Side-chain replacements in a minibinder against acyl-CoA thioesterase

The target, an acyl-CoA thioesterase, has the sequence: MKELSVYPIVHEQTVAWGDMDAFGHVNNVQYYRYIESARIAYLMALNIFDQDILTVVASSQCKYLSPVFYPDVLHIGARIEELRNSAFRMHYVLWSKAQNQVVATGEAVLVCVTKHDSKKVNIPDSIRNKIIQLESNAGHNLVSH

The starting design, a 75-residue minibinder, has the sequence: GRYIVEVQFAFFPNGGSSDNDTYLPFDPRPDSFDEEEFKKFIDYAKELAKGPDSSLEIVEDEDGNYIAFVTYIEN

The site centres on the target strand from V56 to Y64, which pairs with the binder's first strand through backbone hydrogen bonds and is flanked by helical residues N28 and Y32. A long binder loop covers an adjoining target surface that includes E82, R84, R89, V109, V111 and K120. All structures and binding outcomes here are computed, not measured. Each mutant is made from, and compared with, the best design so far, called the reference. Replacements are always in the binder.

The first mutant carries F9W, and the predicted outcome is a decline in binding. In the reference, F9 lies in the pairing strand against target S59. Tryptophan keeps the aromatic character, but the complex is no longer modelled reliably, perhaps because the larger ring does not fit.

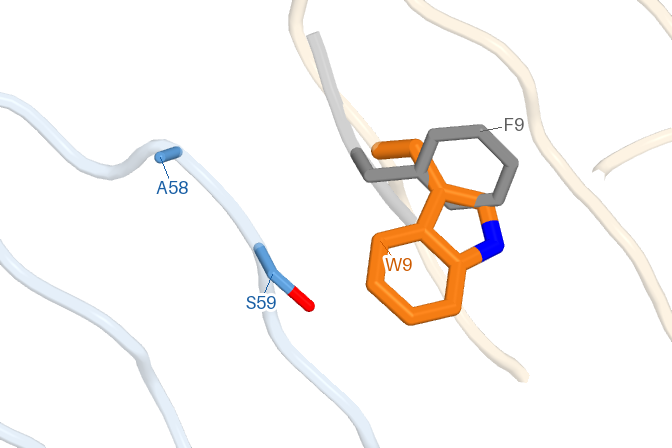
F9W beside target A58 and S59, with the old side chain in gray, the new one in orange and target residues in blue. Each close-up shows one of several predicted models, with close polar atoms joined by dashes; a bond that most other predictions lack is treated as absent in the text.

E6P/V7R/R29L, compared with the reference, produces far looser predicted binding. Binder E6 hydrogen-bonds to target N28 and Y64 and pairs with the backbone of C62, while V7 meets target Q61 and loop residue R29 reaches target V56, V111 and S118. The mutant has no dependable placement. Proline lacks the amide hydrogen used in strand pairing, a plausible cause, although the other replacements may contribute.

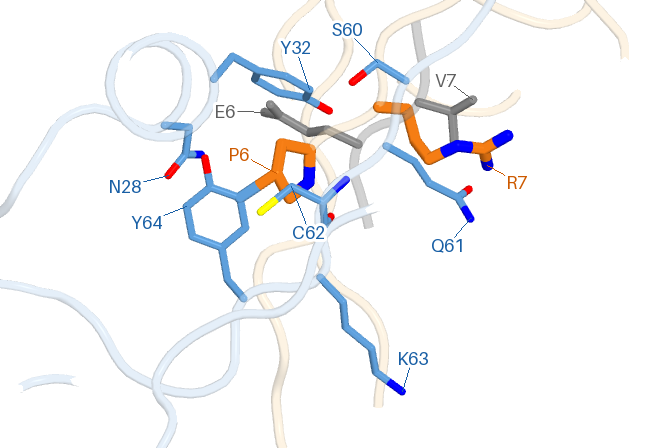
E6P and V7R among target residues including N28, Y32, Q61, C62 and Y64.

Consider F9D/D21L/E74D. Relative to the reference, predicted affinity is greatly lowered, and the bound arrangement is uncertain. Leucine cannot supply the side-chain hydrogen bonds that D21 makes to target N85 and S86. The mutant also loses the ring at position 9 and shortens the acid that pairs with target K63, so no single cause can be assigned.

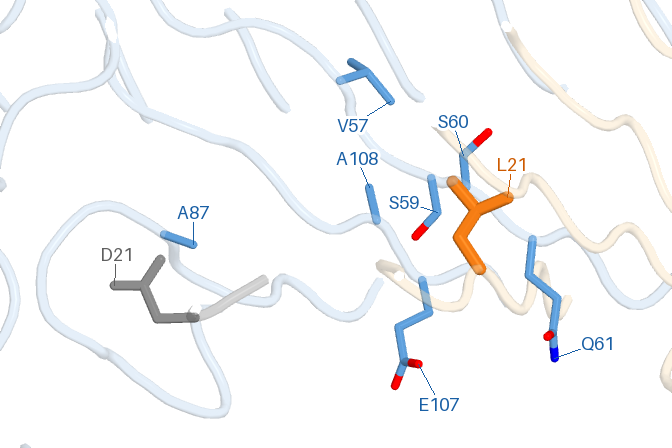
D21L, overlaid on the reference pose, with target residues including V57, S59 and A87.

F9Q against the reference is predicted to be far weaker. A flexible, polar amide replaces the ring resting on target S59, and no clear binding mode emerges. Taken with F9W, this suggests that the position prefers a hydrophobic side chain of about phenylalanine's size.

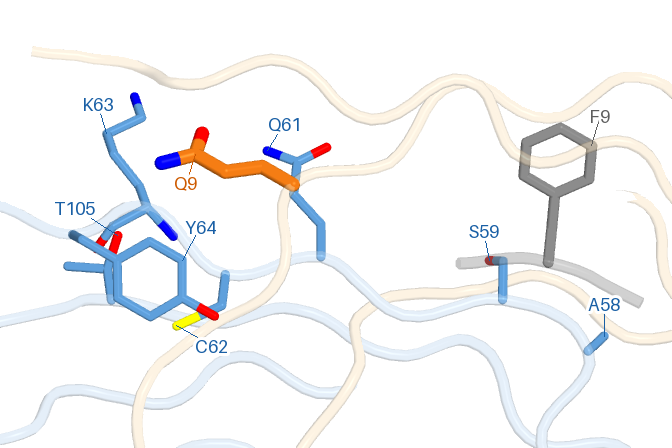
F9Q, overlaid on the reference pose, with target residues including A58, S59 and Q61.

The next replacement is E74R, and the computed outcome is a decline. E74, on the binder's third strand, forms a salt bridge with target K63. The mutant's contacts cannot be trusted, but exchanging an attractive pair for like charges is a reasonable explanation.

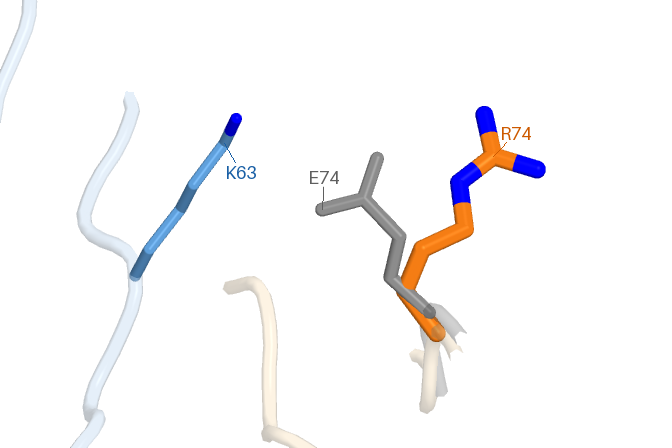
E74R with target K63.

V7T/Q8L/D21Y, set beside the reference, gives much looser modelled binding. In the pairing strand, V7 contacts target Q61, and Q8 lies against target Y32 while bonding to the backbone of S60. Tyrosine at 21 may be too bulky for the target loop that aspartate engages, but without a settled complex or separate mutants this remains conjecture.

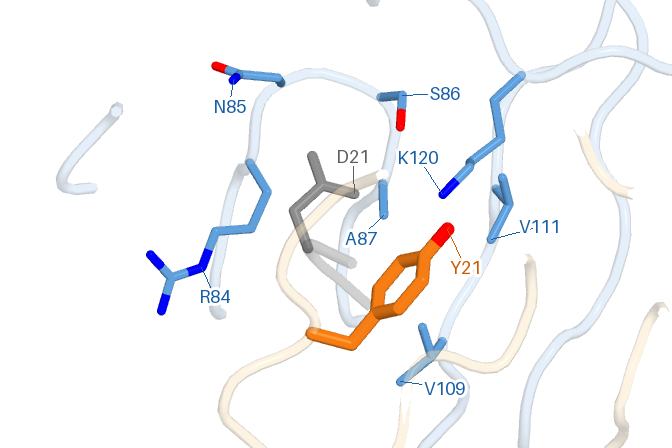
D21Y with target residues including R84, N85, S86 and A87.

With N14G/L24A/R29K, expected affinity is sharply lowered, and the binder finds no convincing position. In the reference loop, N14 has no persistent target contact, whereas L24 covers target A58 and S59, and R29 hydrogen-bonds to the backbone of target S118. Added flexibility, reduced hydrophobic surface and loss of the guanidinium group could each matter.

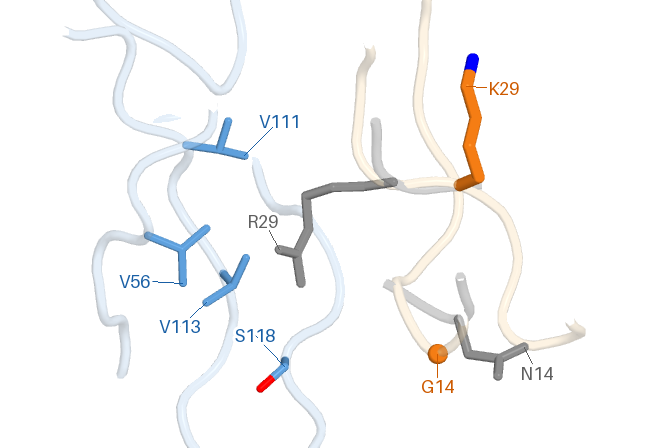
R29K and N14G with target V56, V111, V113 and S118.

F12H/R29K/E74N is far weaker than the reference in the prediction. Histidine is more polar than the loop phenylalanine lying on target V56, and asparagine cannot form a salt bridge with target K63. No reliable complex results. R29K appears again, but in company, so its own cost is unknown.

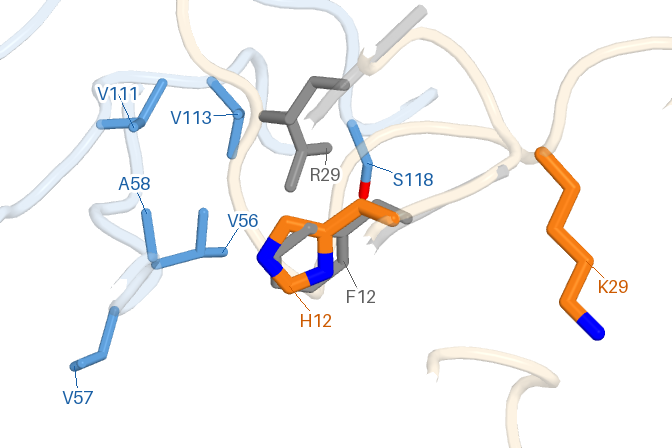
R29K and F12H, overlaid on the reference pose, with target residues including V56, V111 and S118.

The replacement S17Q is made, and the predicted outcome is essentially no change. Glutamine still touches target K120 but loses serine's hydrogen bond to it. Elsewhere in the loop, D19 loses its backbone bond to that lysine, L24 its contact with target S59, and R29 its contact with target V111. The contacts do not explain why these losses are tolerated. The starting design remains the reference.

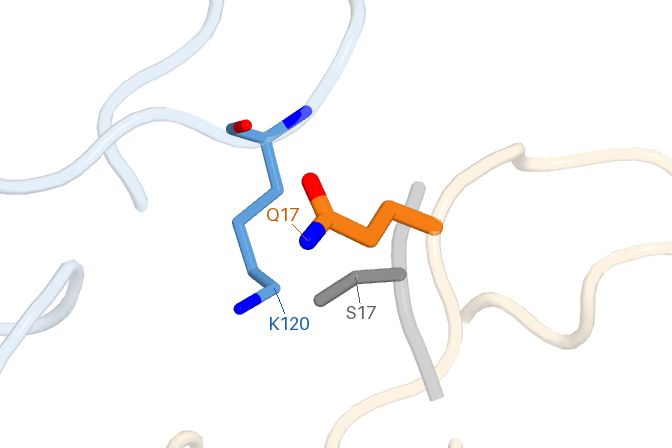
S17Q with target K120.

Y23P, compared with the reference, produces far tighter predicted binding. Proline sits against target E82, R84, R89 and V109, just as tyrosine does. The gains appear in its loop neighbours: D21 now rests against target N85, T22 against target A87, and L24 against target V109. Because proline restricts the backbone, it probably holds the loop in a shape that fits this surface more closely. Y23P is carried forward in the new reference.

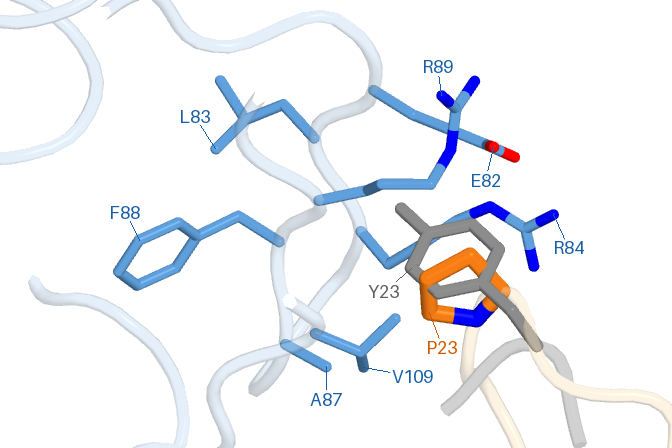
Y23P with target residues including E82, R84, A87, R89 and V109.

Consider next F9D/D21T/E74D. Its computed affinity falls far below that of the new reference, and its placement is unresolved. Threonine is polar but may not reproduce the bond from D21 to the backbone of target N85, and the shorter acid at 74 may not reach target K63. Given F9Q, loss of the ring over target S59 is a likely contributor.

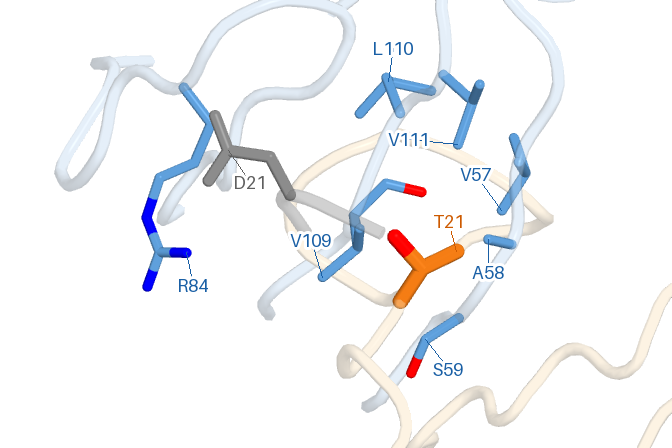
D21T, overlaid on the reference pose, with target residues including A58, R84 and V109.

Y3L against the reference is predicted to be weaker. Near the beginning of the pairing strand, Y3 spans target K63 and L65, whereas leucine reaches only L65. The broad aromatic face apparently covers the lysine's aliphatic chain in a way that leucine cannot.

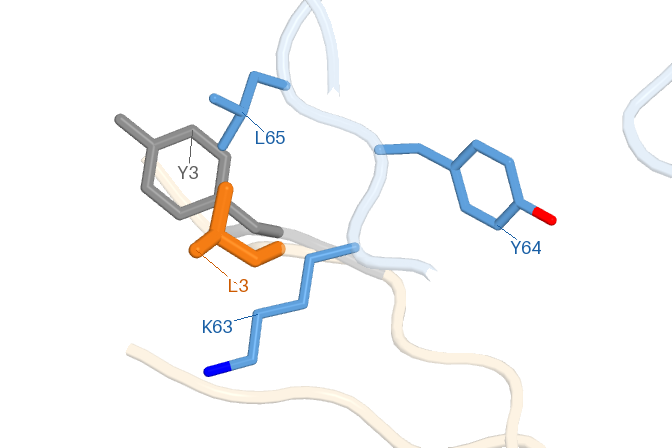
Y3L with target K63, Y64 and L65.

The binder receives T22I/P28M/Y72G, and the modelled outcome is a steep decline, with no well-defined complex. In the reference, T22 touches target A87 and bonds through its backbone to target R84, while P28 meets target A58. Y72, in the third strand, makes no lasting target contact. Glycine there could destabilize the binder's sheet, and the other replacements could reshape the loop, but these effects are not separated.

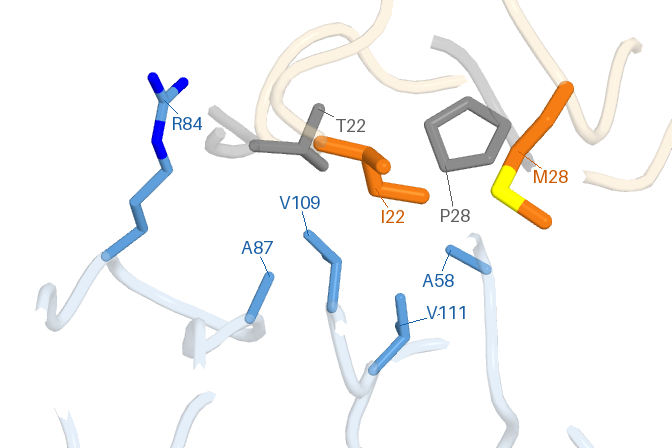
T22I and P28M with target A58, R84, A87, V109 and V111.

V5D/D21N/P23Q yields much looser predicted binding than the reference. Aspartate, a poor strand former, replaces the valine beside target K63, the residue facing target N85 loses its charge, and position 23 loses its constraint. The bound geometry is uncertain. Removing the proline is a natural suspect after Y23P, although it is not isolated here.

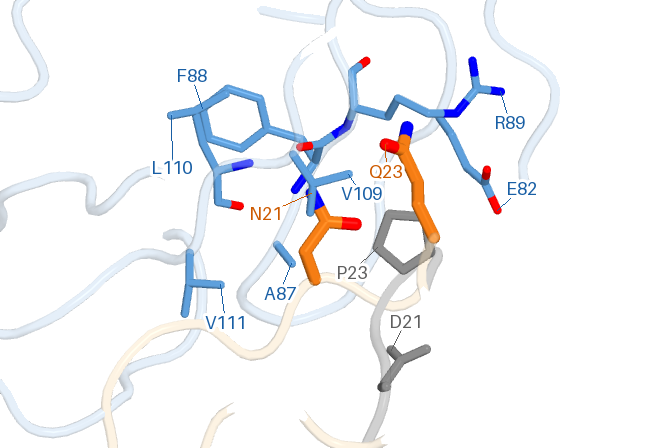
D21N and P23Q, overlaid on the reference pose, with target residues including E82, A87, R89 and V109.

For E6D, predicted affinity is neither appreciably raised nor lowered. The shorter acid loses contact with target N28 but keeps the hydrogen bond to target Y64 and the backbone bonds to Y32 and C62, and it now lies against Y32. Reaching N28 therefore seems dispensable when the rest is preserved. The reference is unchanged.

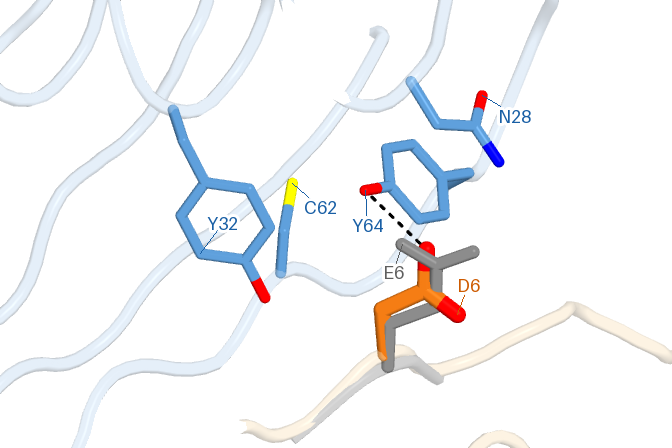
E6D with target N28, Y32, C62 and Y64.

Q8E/P23F/L24F is computed to be far weaker than the reference. E8 keeps the backbone pairing with target S60. In the loop, however, F23 gains target A87 while losing E82 and R89, and F24 keeps target S59 while losing A58 and V109. Binder D19, T22 and P28 also lose their respective contacts with target K120, A87 and A58. The pattern suggests that the bulky rings displace the loop, though the new charge at 8 may also count.

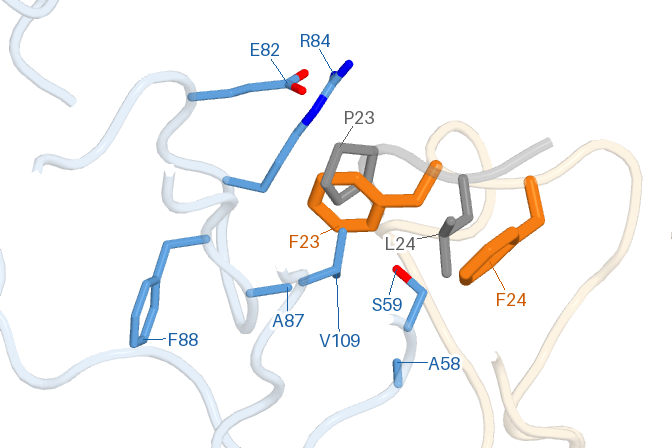
P23F and L24F with target residues including A58, S59, E82, R84, A87 and V109.

The replacements E6D/A10W/F12Y are made together, and the predicted outcome is an improvement. D6 makes the same contacts as in the single mutant. W10 keeps alanine's backbone pairing with target A58 and spreads its ring over V57, A58 and S59. Y12 gives up contact with target V56 for a hydrogen bond to the backbone of V57, which its hydroxyl makes possible. Since E6D alone is about neutral, the gain probably comes from W10, Y12 or both. This mutant becomes the reference.

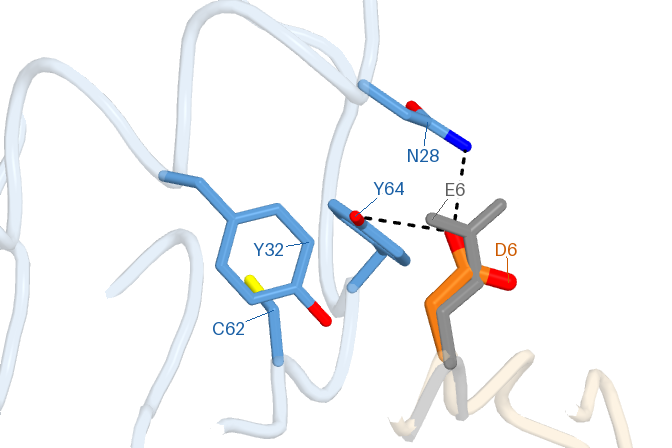
E6D in the combined mutant, with target N28, Y32, C62 and Y64.

The best design overall carries E6D/A10W/F12Y/Y23P. Its interface is modelled with confidence, and it is predicted to bind far better than the starting design.

Its sequence is: GRYIVDVQFWFYPNGGSSDNDTPLPFDPRPDSFDEEEFKKFIDYAKELAKGPDSSLEIVEDEDGNYIAFVTYIEN

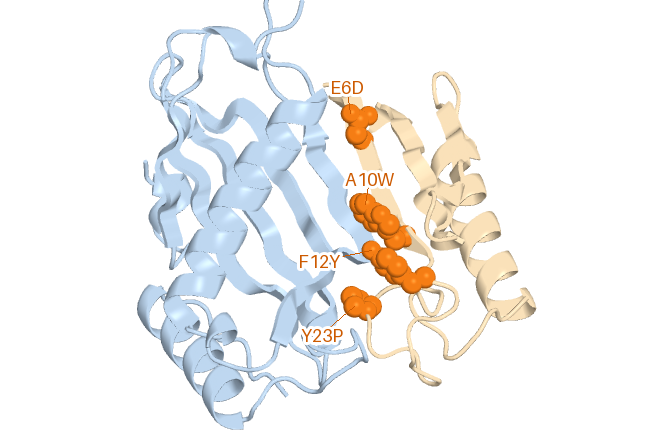
The whole final complex, with the target in pale blue, the binder in pale orange and side chains that differ from the start as orange spheres.

For this target, the predictions favor a binder strand whose positions 4, 6, 8 and 10 pair with the backbone of target Y64, C62, S60 and A58. Along it, they favor tyrosine at 3 over target K63 and L65, either acid at 6 to bond with target Y64, and phenylalanine at 9 against target S59. Tryptophan at 10 and tyrosine at 12, near target V57, are supported only in combination. Glutamate at 74 complements the charge of target K63.

In the loop, the clearest preference is for proline at 23, facing target E82, R84, R89 and V109. The best model also retains binder D21, T22, L24, P28 and R29, although these are varied only alongside other positions, while position 17 accepts serine or glutamine. The predictions disfavor leucine at 3, a polar or larger residue at 9, and arginine at 74. With less certainty, because the evidence comes from combined replacements, they also argue against proline within the pairing strand and bulky rings at 23 and 24.